# Antibody Recognition of a Sphingomonas PqqD Family Protein

The target is a small PqqD family protein from Sphingomonas. Its binding site spans strands, helices and connecting loops, and mixes nonpolar with acidic side chains. The binder is an antibody Fv.

Target sequence: MSATYRRTAATMSTDVGDDVVALQADRGFAYGMEEVTATVWRLLEEPRGIDDLVARLTSEYEVDDAQCRAEVVALLEQMTSEGLVEEVR

Starting design: VH: EVQLVQSGAEVKKPGESLKISCKGSGYNFDDSFIGWVRQMPGKGLEWMGIIVLIWDSARYSPSFQGQVTISADKSISTAYLQWSSLKASDTAMYYCARLNTDGSSGTAFLYWGQGTLVTVSS VL: QSVLTQPPSVSGAPGQRVTISCTGSSSNTLLGERRHWYQQLPGTAPKLLIYGNSERPSGVPDRFSGSKSGTSASLAITGLQSEDEADYYCQSKPLLSLIFVFGGGTKLTVL

Here is the predicted structure of the unmutated complex.
């Protein structure tokens, strides 16, 4: 079953050129995202599953599906632990 | 034209407080990202922290967390770096720098102040 | 904690090509961390020289170029001039972090 993720309500973000800067208001921490990480964040403007994220990234970047999936899963785990995103059930 | 103008050199004694300033012009200060960088005599650049003006939120390098305060006054387009109690080891050049927000350089510091030399000696 | 490693010094004769390396510890392949380069002439503030691995701001001559492969970035200076004698710093930030990291700096000596 492919999990769906969304940005948390406590997280605000803005663009800095091609990058994203975010504030997680509950923790009071600012975060910076660039390149593929910023692309994932922008895709999460709407809730998305891992399969959808991987499909969109592999269409844009030269990377095999398994490598992309492994890195996306790891990124989402880190974003979740920081309170930037959450799993939708 | 974007400019960052810092306050003048300071000569202080250990235990004194200090607040140095970085006044911006030629851009929308309220949307700015202003970082502070230390350079001890003969040493490299050290990132100290950044203030994100849109959220009035500061983030610090672990090495400087609790050692300094970064703040701003939007009404006069000025960012500040402040010590409550200076040490001799705070003797250094201090730069402010602004992230470029026009879309071309991302999280790089395009604009730099001229530096403020702080000397702390008994 | 992120560390950027630069050689402490490099040297070259006028007209020659020199390179300065900047190596990080992250091994991500898809999730890249950009490298930026700053030049600091003696007695002056740093100036942005290269951003986004390879882009030059307005006013930077094309004899300065940058590249990145994996964890390692390189600044190349061709047609070396005495005015290039300076300290050069690379800079990045860790993934998801708004904590900036400078390399230790490289002193370039023009012989």
């Amino acid at each position: 079953m492919s999990a769906t993720y969304r940005r948390t309500a406590a997280t605000m973000s803005t663009d800095v050129g091609d990058d994203v800067v975010a504030l997680q208001a509950d923790r009071g921490f600012a975060y910076g995202m660039e390149e593929v990480t910023a692309t994932v964040w922008r895709l999460l403007e709407e809730p998305r599953g891992i399969d959808d994220l991987v499909a969109r990234l592999t269409s844009e970047y030269e990377v095999d599906d398994a490598q992309c999936r492994a890195e996306v899963v790891a990124l989402l785990e880190q974003m979740t632990s920081e309170g930037l995103v959450e799993e939708v059930r | 034209e974007v400019q960052l103008v810092q306050s003048g050199a300071e000569v202080k004694k250990p235990g004194e407080s200090l607040k140095i300033s970085c006044k911006g012009s030629g851009y929308n200060f309220d949307d700015s990202f202003i970082g502070w960088v230390r350079q001890m005599p003969g040493k490299g650049l050290e990132w100290m922290g950044i203030i994100v003006l849109i959220w009035d939120s500061a983030r610090y390098s672990p090495s400087f967390q609790g050692q300094v305060t970064i703040s701003a006054d939007k009404s006069i387009s000025t960012a500040y770096l402040q010590w409550s109690s200076l040490k001799a080891s705070d003797t250094a050049m201090y730069y402010c720098a602004r992230l470029n927000t026009d879309g071309s350089s991302g999280t790089a510091f395009l604009y730099w102040g001229q530096g403020t030399l702080v000397t702390v000696s008994s | 904690q992120s560390v950027l490693t630069q050689p402490p010094s490099v040297s070259g004769a006028p007209g020659q090509r020199v390179t300065i390396s900047c190596t990080g510890s992250s091994s991500n392949t898809l999730l890249g961390e950009r490298r930026h380069w700053y030049q600091q002439l003696p007695g002056t503030a740093p100036k942005l020289l290269i951003y986004g691995n390879s882009e030059r701001p307005s006013g930077v001559p094309d004899r300065f170029s940058g590249s990145k492969s994996g964890t390692s970035a390189s600044l190349a200076i061709t047609g070396l001039q005495s005015e290039d004698e300076a300290d050069y710093y690379c800079q990045s930030k860790p993934l998801l972090s708004l904590i900036f990291v400078f390399g230790g700096g490289t002193k370039l000596t023009v012989l």

All structures and binding outcomes here are computed predictions, not measurements. Numbering runs sequentially along each chain; binder residues carry VH or VL, and residues without a chain label belong to the target. Each mutant is made from and compared with the baseline, the best design so far.

1. VL T29H + VL L30K + VL L96H is predicted to diminish binding sharply. In the baseline, VL T29 hydrogen-bonds to Q67 and E71, VL L30 rests against V36, Y61, V63 and C68, and VL L96 against M33, L75, Q78 and M79. The mutant cannot be placed reliably, but polar replacements for both leucines plausibly suit these largely nonpolar patches poorly.

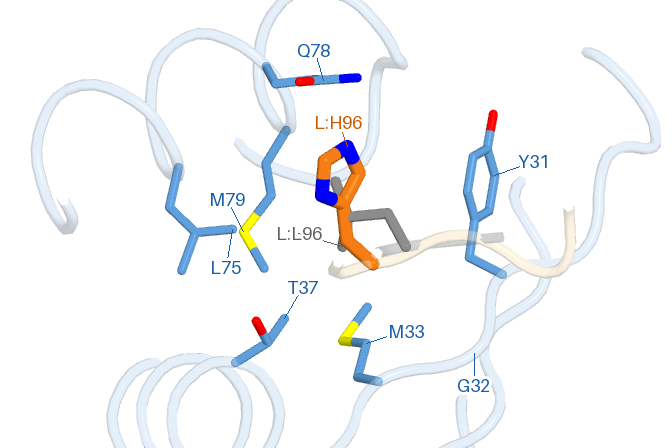
VL L96H, with the old side chain gray, the new one orange and target residues, including M33, L75 and M79, blue. The close-ups each come from a single predicted structure, whose polar contacts are dashed; the description keeps to bonds found in a majority of the models.

2. VL L96N is a poorer predicted binder. Asparagine at this CDR-L3 position hydrogen-bonds to Q78 but gives up M33, L75, M79 and the backbone bond to G32. The new polar contact apparently cannot repay those losses.

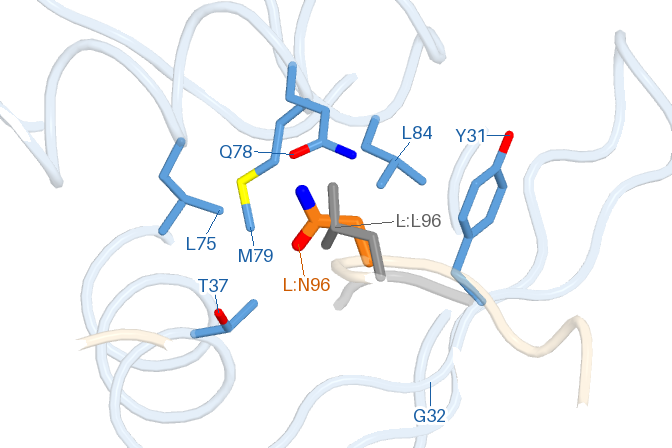
VL L96N beside target L75, Q78 and M79.

3. With VL L96A, predicted affinity is lower. Alanine keeps the backbone bond to G32 but loses leucine's packing, and some VH contacts also lapse. This suggests that nonpolar bulk matters here, beyond the backbone pairing.

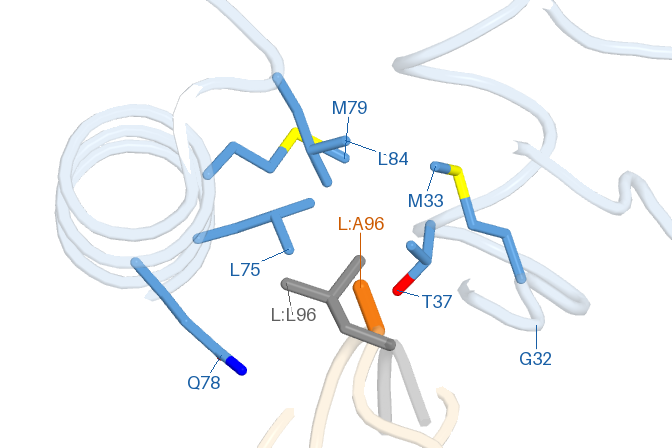
VL L96A with target G32, M33, L75 and M79.

4. VL L30M + VL L31Y + VL G32D is expected to be a weaker binder. In CDR-L1, methionine reaches L57 but leaves Y61 and V63, tyrosine retains leucine's packing partners, and aspartate lies near acidic E34. VH T107 also loses contacts with D19. Altered fit and charge repulsion could both contribute.

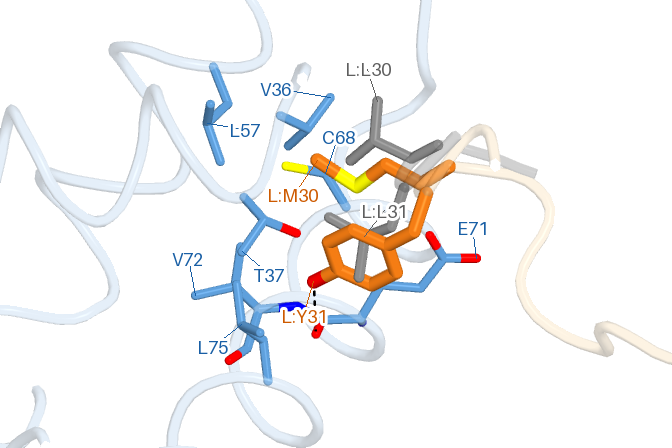
VL L30M + VL L31Y among target V36, L57, E71 and L75.

5. VH L99M + VL L31D + VL L96D gives much lower predicted affinity. VL L31's hold on V36, E71 and L75 disappears, and VL D96 retains only Q78, while VH position 99 makes little contact either way. Carboxylates are costly to strip of water, so the aspartates are the likelier cause.

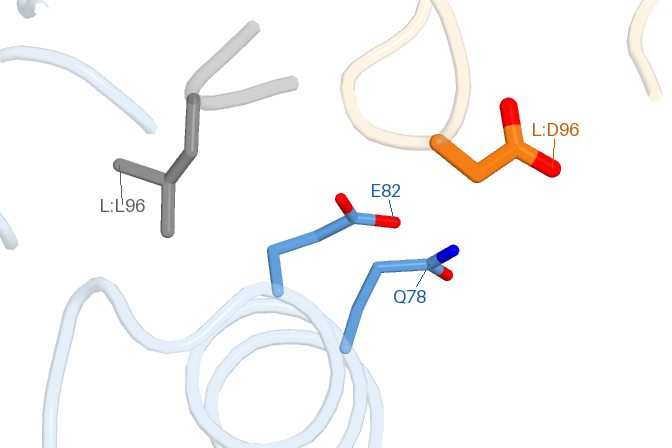
VL L96D near target Q78 and E82, with the old binder superposed on the new pose.

6. VH F33Y + VH W55H + VL E33H is predicted to diminish binding. VH W55, in CDR-H2, spreads over strand residues M12, S13, T14, V21, A22 and L23; the smaller histidine reaches only L23. VH Y33 keeps V16 and V21, and VL H33 stays peripheral, which points to the loss of the broad indole ring.

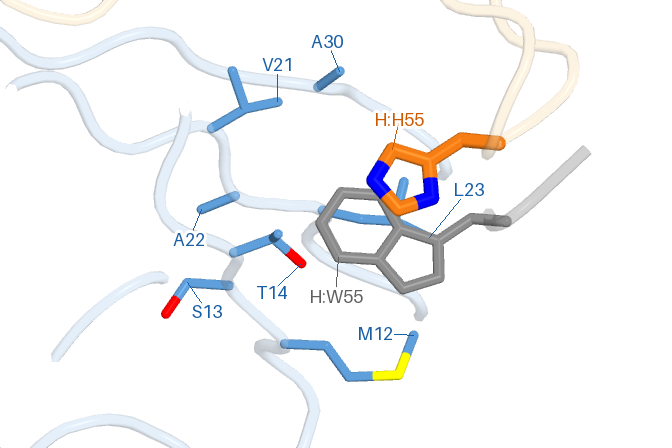
VH W55H against target M12, T14, V21 and L23.

7. VH F33W + VL L96Q is a far poorer predicted binder. No dependable pose emerges, so the new contacts are unknown. Glutamine puts a polar amide where leucine meets M33, L75 and M79, and tryptophan may crowd V16 and V21, but their effects cannot be separated.

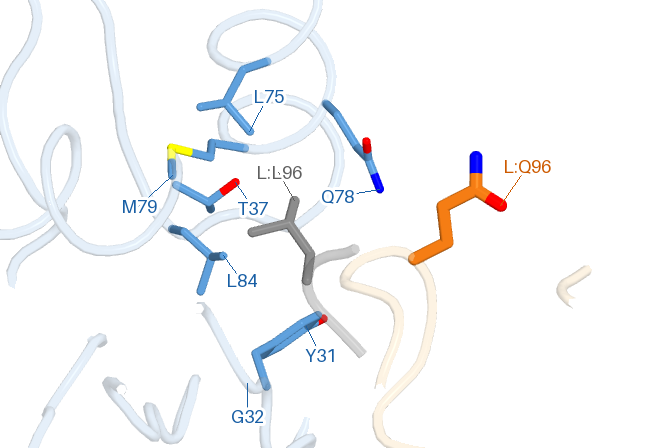
VL L96Q near target L75, Q78 and M79, with the mutant superposed on the earlier pose.

8. For VH R59L + VL R34G + VL N53P, predicted affinity is lower. Glycine removes VL R34's salt bridges to D19 and E35. VH L59 touches A30 but lacks arginine's hydrogen bond to that backbone and its packing on F29. Since VL N53 only grazes E35, the arginines seem the greater loss, although proline could also distort CDR-L2.

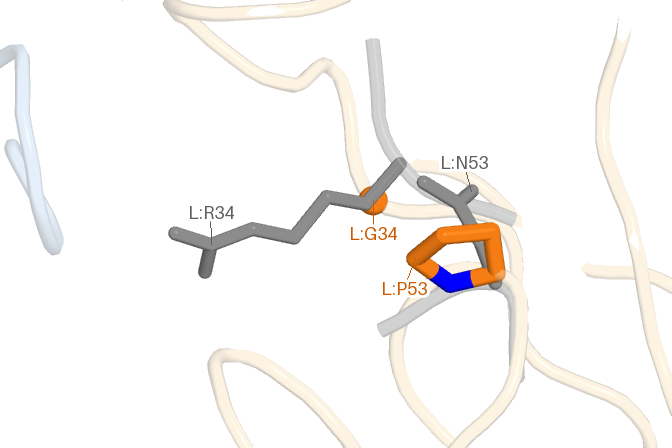
VL R34G + VL N53P, with the old binder superposed on the new pose and no target residue near enough to draw.

9. VH G106D + VH T107I leaves predicted affinity about the same, and the baseline stands. In CDR-H3, isoleucine loses threonine's side-chain hydrogen bond to D19 but still packs there and adds a backbone bond to E34. Aspartate approaches the like charges of D19, E34 and E35, so gains and penalties may cancel.

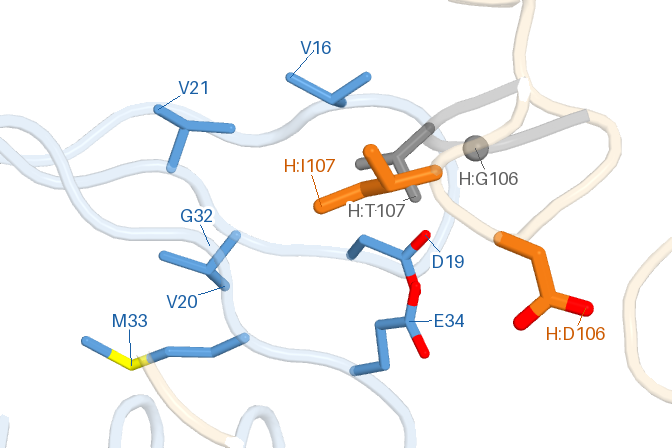
VH G106D + VH T107I beside target V16, D19 and E34.

10. VL L30F + VL L95N is predicted to boost binding and becomes the baseline. Phenylalanine keeps leucine's packing partners and adds L57 and E71, though the backbone bond to E71 goes. Asparagine turns a glancing contact with T37 into packing and a hydrogen bond. Either edit could supply the gain.

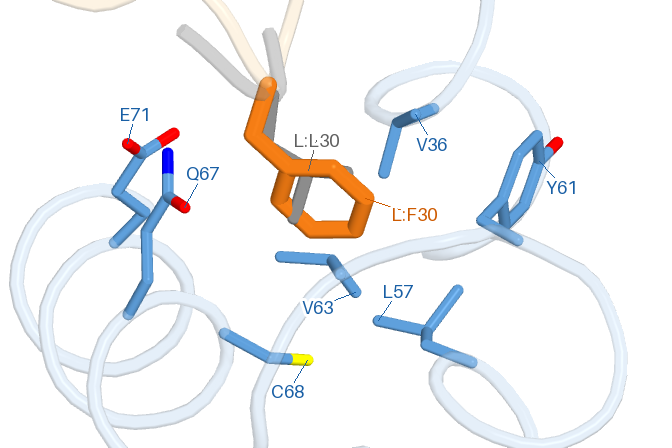
VL L30F among target V36, L57, Y61, V63 and C68.

11. VL N53E is expected to be a weaker binder. Neither side chain makes a lasting target contact, so direct contacts do not explain the result. VL R34 loses its bonds to D19 and E34, and added negative charge may be unfavorable near this acidic surface.

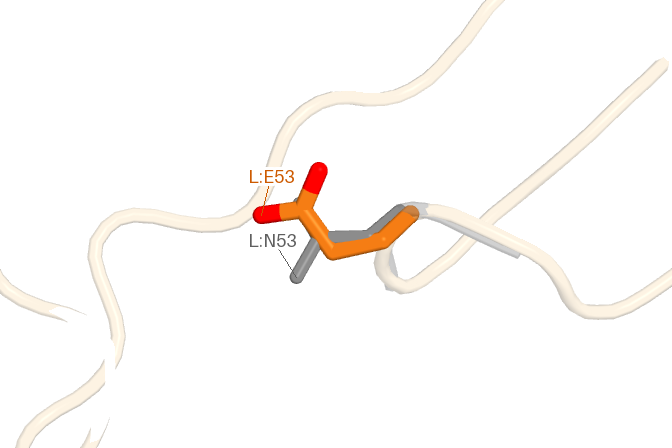
VL N53E, with the old binder superposed on the new pose and no target residue within drawing range.

12. With VH S57K + VH G106L + VL T29M, predicted binding is essentially unchanged, and the edits are not kept. Leucine gains packing on V16 and D19, methionine's backbone bonds to E71, and lysine stays at the margin. VL R34 and VL K93 lose contacts with E34, perhaps offsetting the additions.

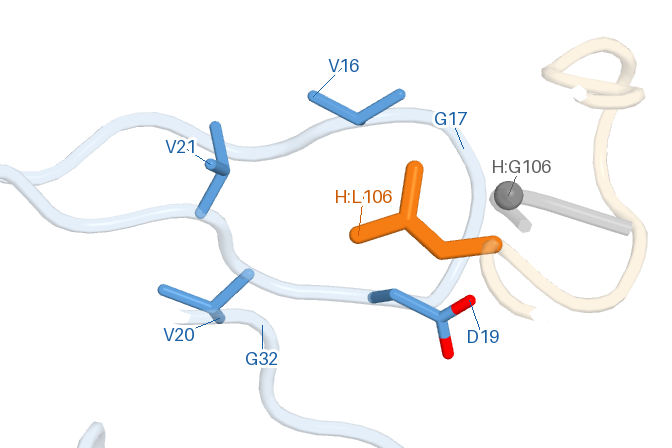
VH G106L next to target V16 and D19.

13. VH G106S + VL L98K is predicted to diminish binding greatly. VL L98 lies on V21, A30 and Y31; lysine leaves V21 and A30 and forms a salt bridge with E82. VL K93 and VL S97 lose their hydrogen bonds to the G32 backbone. Serine gains bonds to D19, so disturbed CDR-L3 seating is the more probable cause.

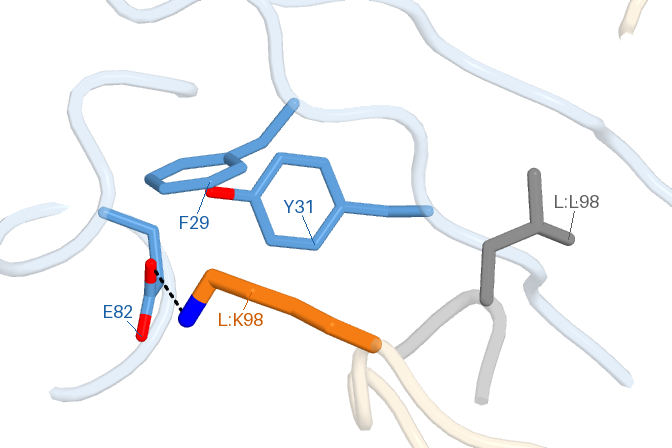
VL L98K with target F29, Y31 and E82, the old binder superposed on the new pose.

14. VL F30L + VL N95L + VL S97K is a better predicted binder and becomes the baseline. Lysine exchanges serine's backbone bond to G32 for a salt bridge with E82, while VL L30 regains its bond to E71 and VL L95 meets L75. Both leucines are starting residues, so VL S97K alone accounts for the advantage over the start. It reaches E82 without sacrificing VL L98, which probably explains the contrast with mutant 13.

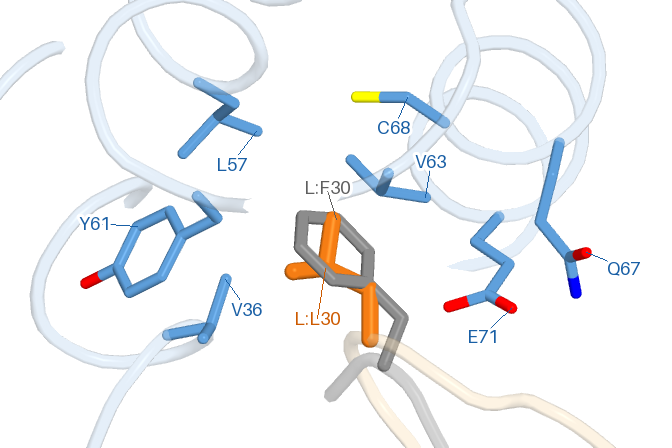
VL F30L among target V36, Y61, C68 and E71.

15. VL L30V + VL L96K is expected to be a much weaker binder. Its pose is too uncertain to assign contacts. Valine may be too short for the patch around Y61 and V63, and lysine brings charge where leucine meets M33, L75, M79 and L84. Even on an acidic target, a lysine's value seems to depend on its position.

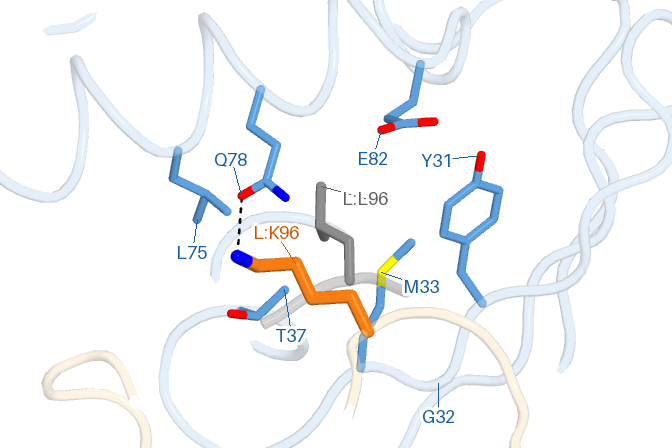
VL L96K near target M33, L75, Q78 and E82.

16. Predicted affinity is far lower for VL T29L + VL L95W. Leucine replaces threonine's hydrogen bond to Q67 with packing. Tryptophan bonds to Q78 but leaves L75, as does neighboring VL L96. The large ring may push CDR-L3 off the helix, though neither edit is tested alone.

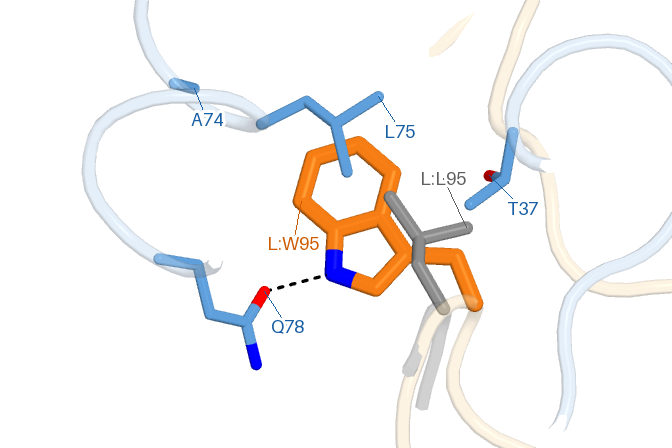
VL L95W beside target T37, A74, L75 and Q78.

17. VH S104Q + VH T107R + VL L31R is a poorer predicted binder. VH R107 gains a salt bridge to D19 but loses hydrogen bonding to E34, and VH Q104 finds no stable partner. VL R31 no longer packs against E71 or L75, and VL L30 loses C68. Lost helix packing may outweigh the new charge pairing.

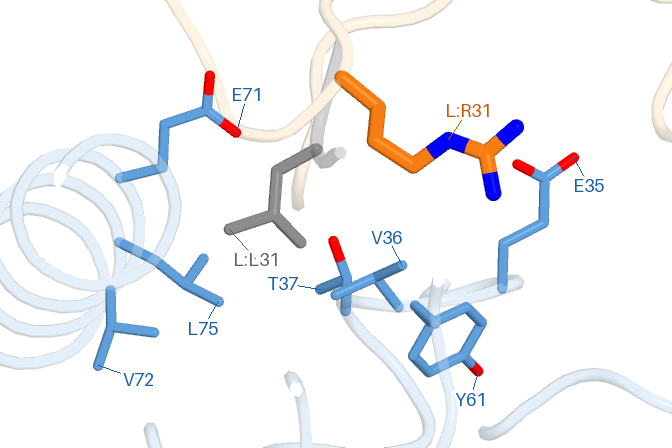
VL L31R with target V36, E71 and L75.

18. VH T107S is predicted to boost binding and is kept. Serine retains the side-chain hydrogen bond to E34, though not the packing or backbone bond. Meanwhile the backbones of VH T101 and VH G103 gain hydrogen bonds to D18. Removing a methyl group may let CDR-H3 settle more closely against this acidic loop.

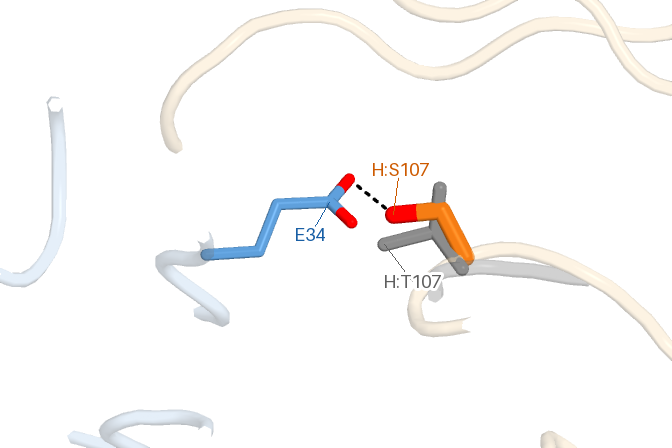
VH T107S beside target E34.

Mutant 18 is the best design overall. It differs from the start by VH T107S + VL S97K and is expected to be a much stronger binder, with a confidently modelled interface.

Final design: VH: EVQLVQSGAEVKKPGESLKISCKGSGYNFDDSFIGWVRQMPGKGLEWMGIIVLIWDSARYSPSFQGQVTISADKSISTAYLQWSSLKASDTAMYYCARLNTDGSSGSAFLYWGQGTLVTVSS VL: QSVLTQPPSVSGAPGQRVTISCTGSSSNTLLGERRHWYQQLPGTAPKLLIYGNSERPSGVPDRFSGSKSGTSASLAITGLQSEDEADYYCQSKPLLKLIFVFGGGTKLTVL

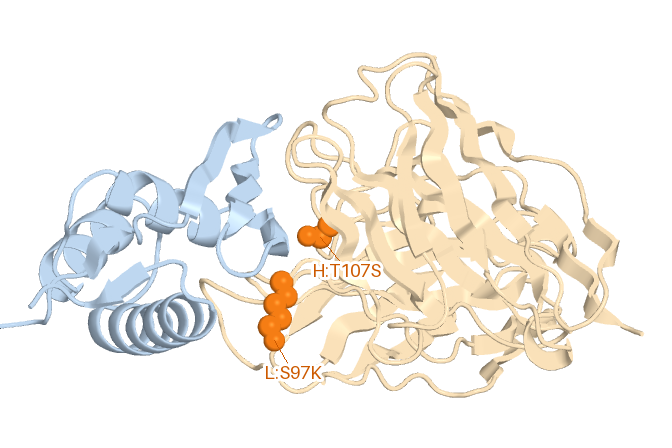
The whole final complex, with the target pale blue, the binder pale orange and the side chains of VH T107S + VL S97K as orange spheres.

For this target, the predictions favor nonpolar anchors bordered by well-placed polar groups. On the helical side, these are leucines at VL 30, 31 and 96, with the clearest evidence at VL 96; phenylalanine also serves at VL 30 when paired with VL N95. On the strands, the favored design keeps aromatic VH F33 and VH W55 and aliphatic VL L98, although the evidence for these comes from combined edits. Around the anchors, the predictions favor VL K97 facing E82, VL R34 facing E35, VH R59 lying on F29, and a small hydroxyl side chain at VH 107 facing E34. They argue against shrinking the anchors or making them polar, adding acid at VL 53, and, less certainly, placing a bulky ring at VL 95. A new salt bridge appears most useful when the nonpolar anchors stay in place.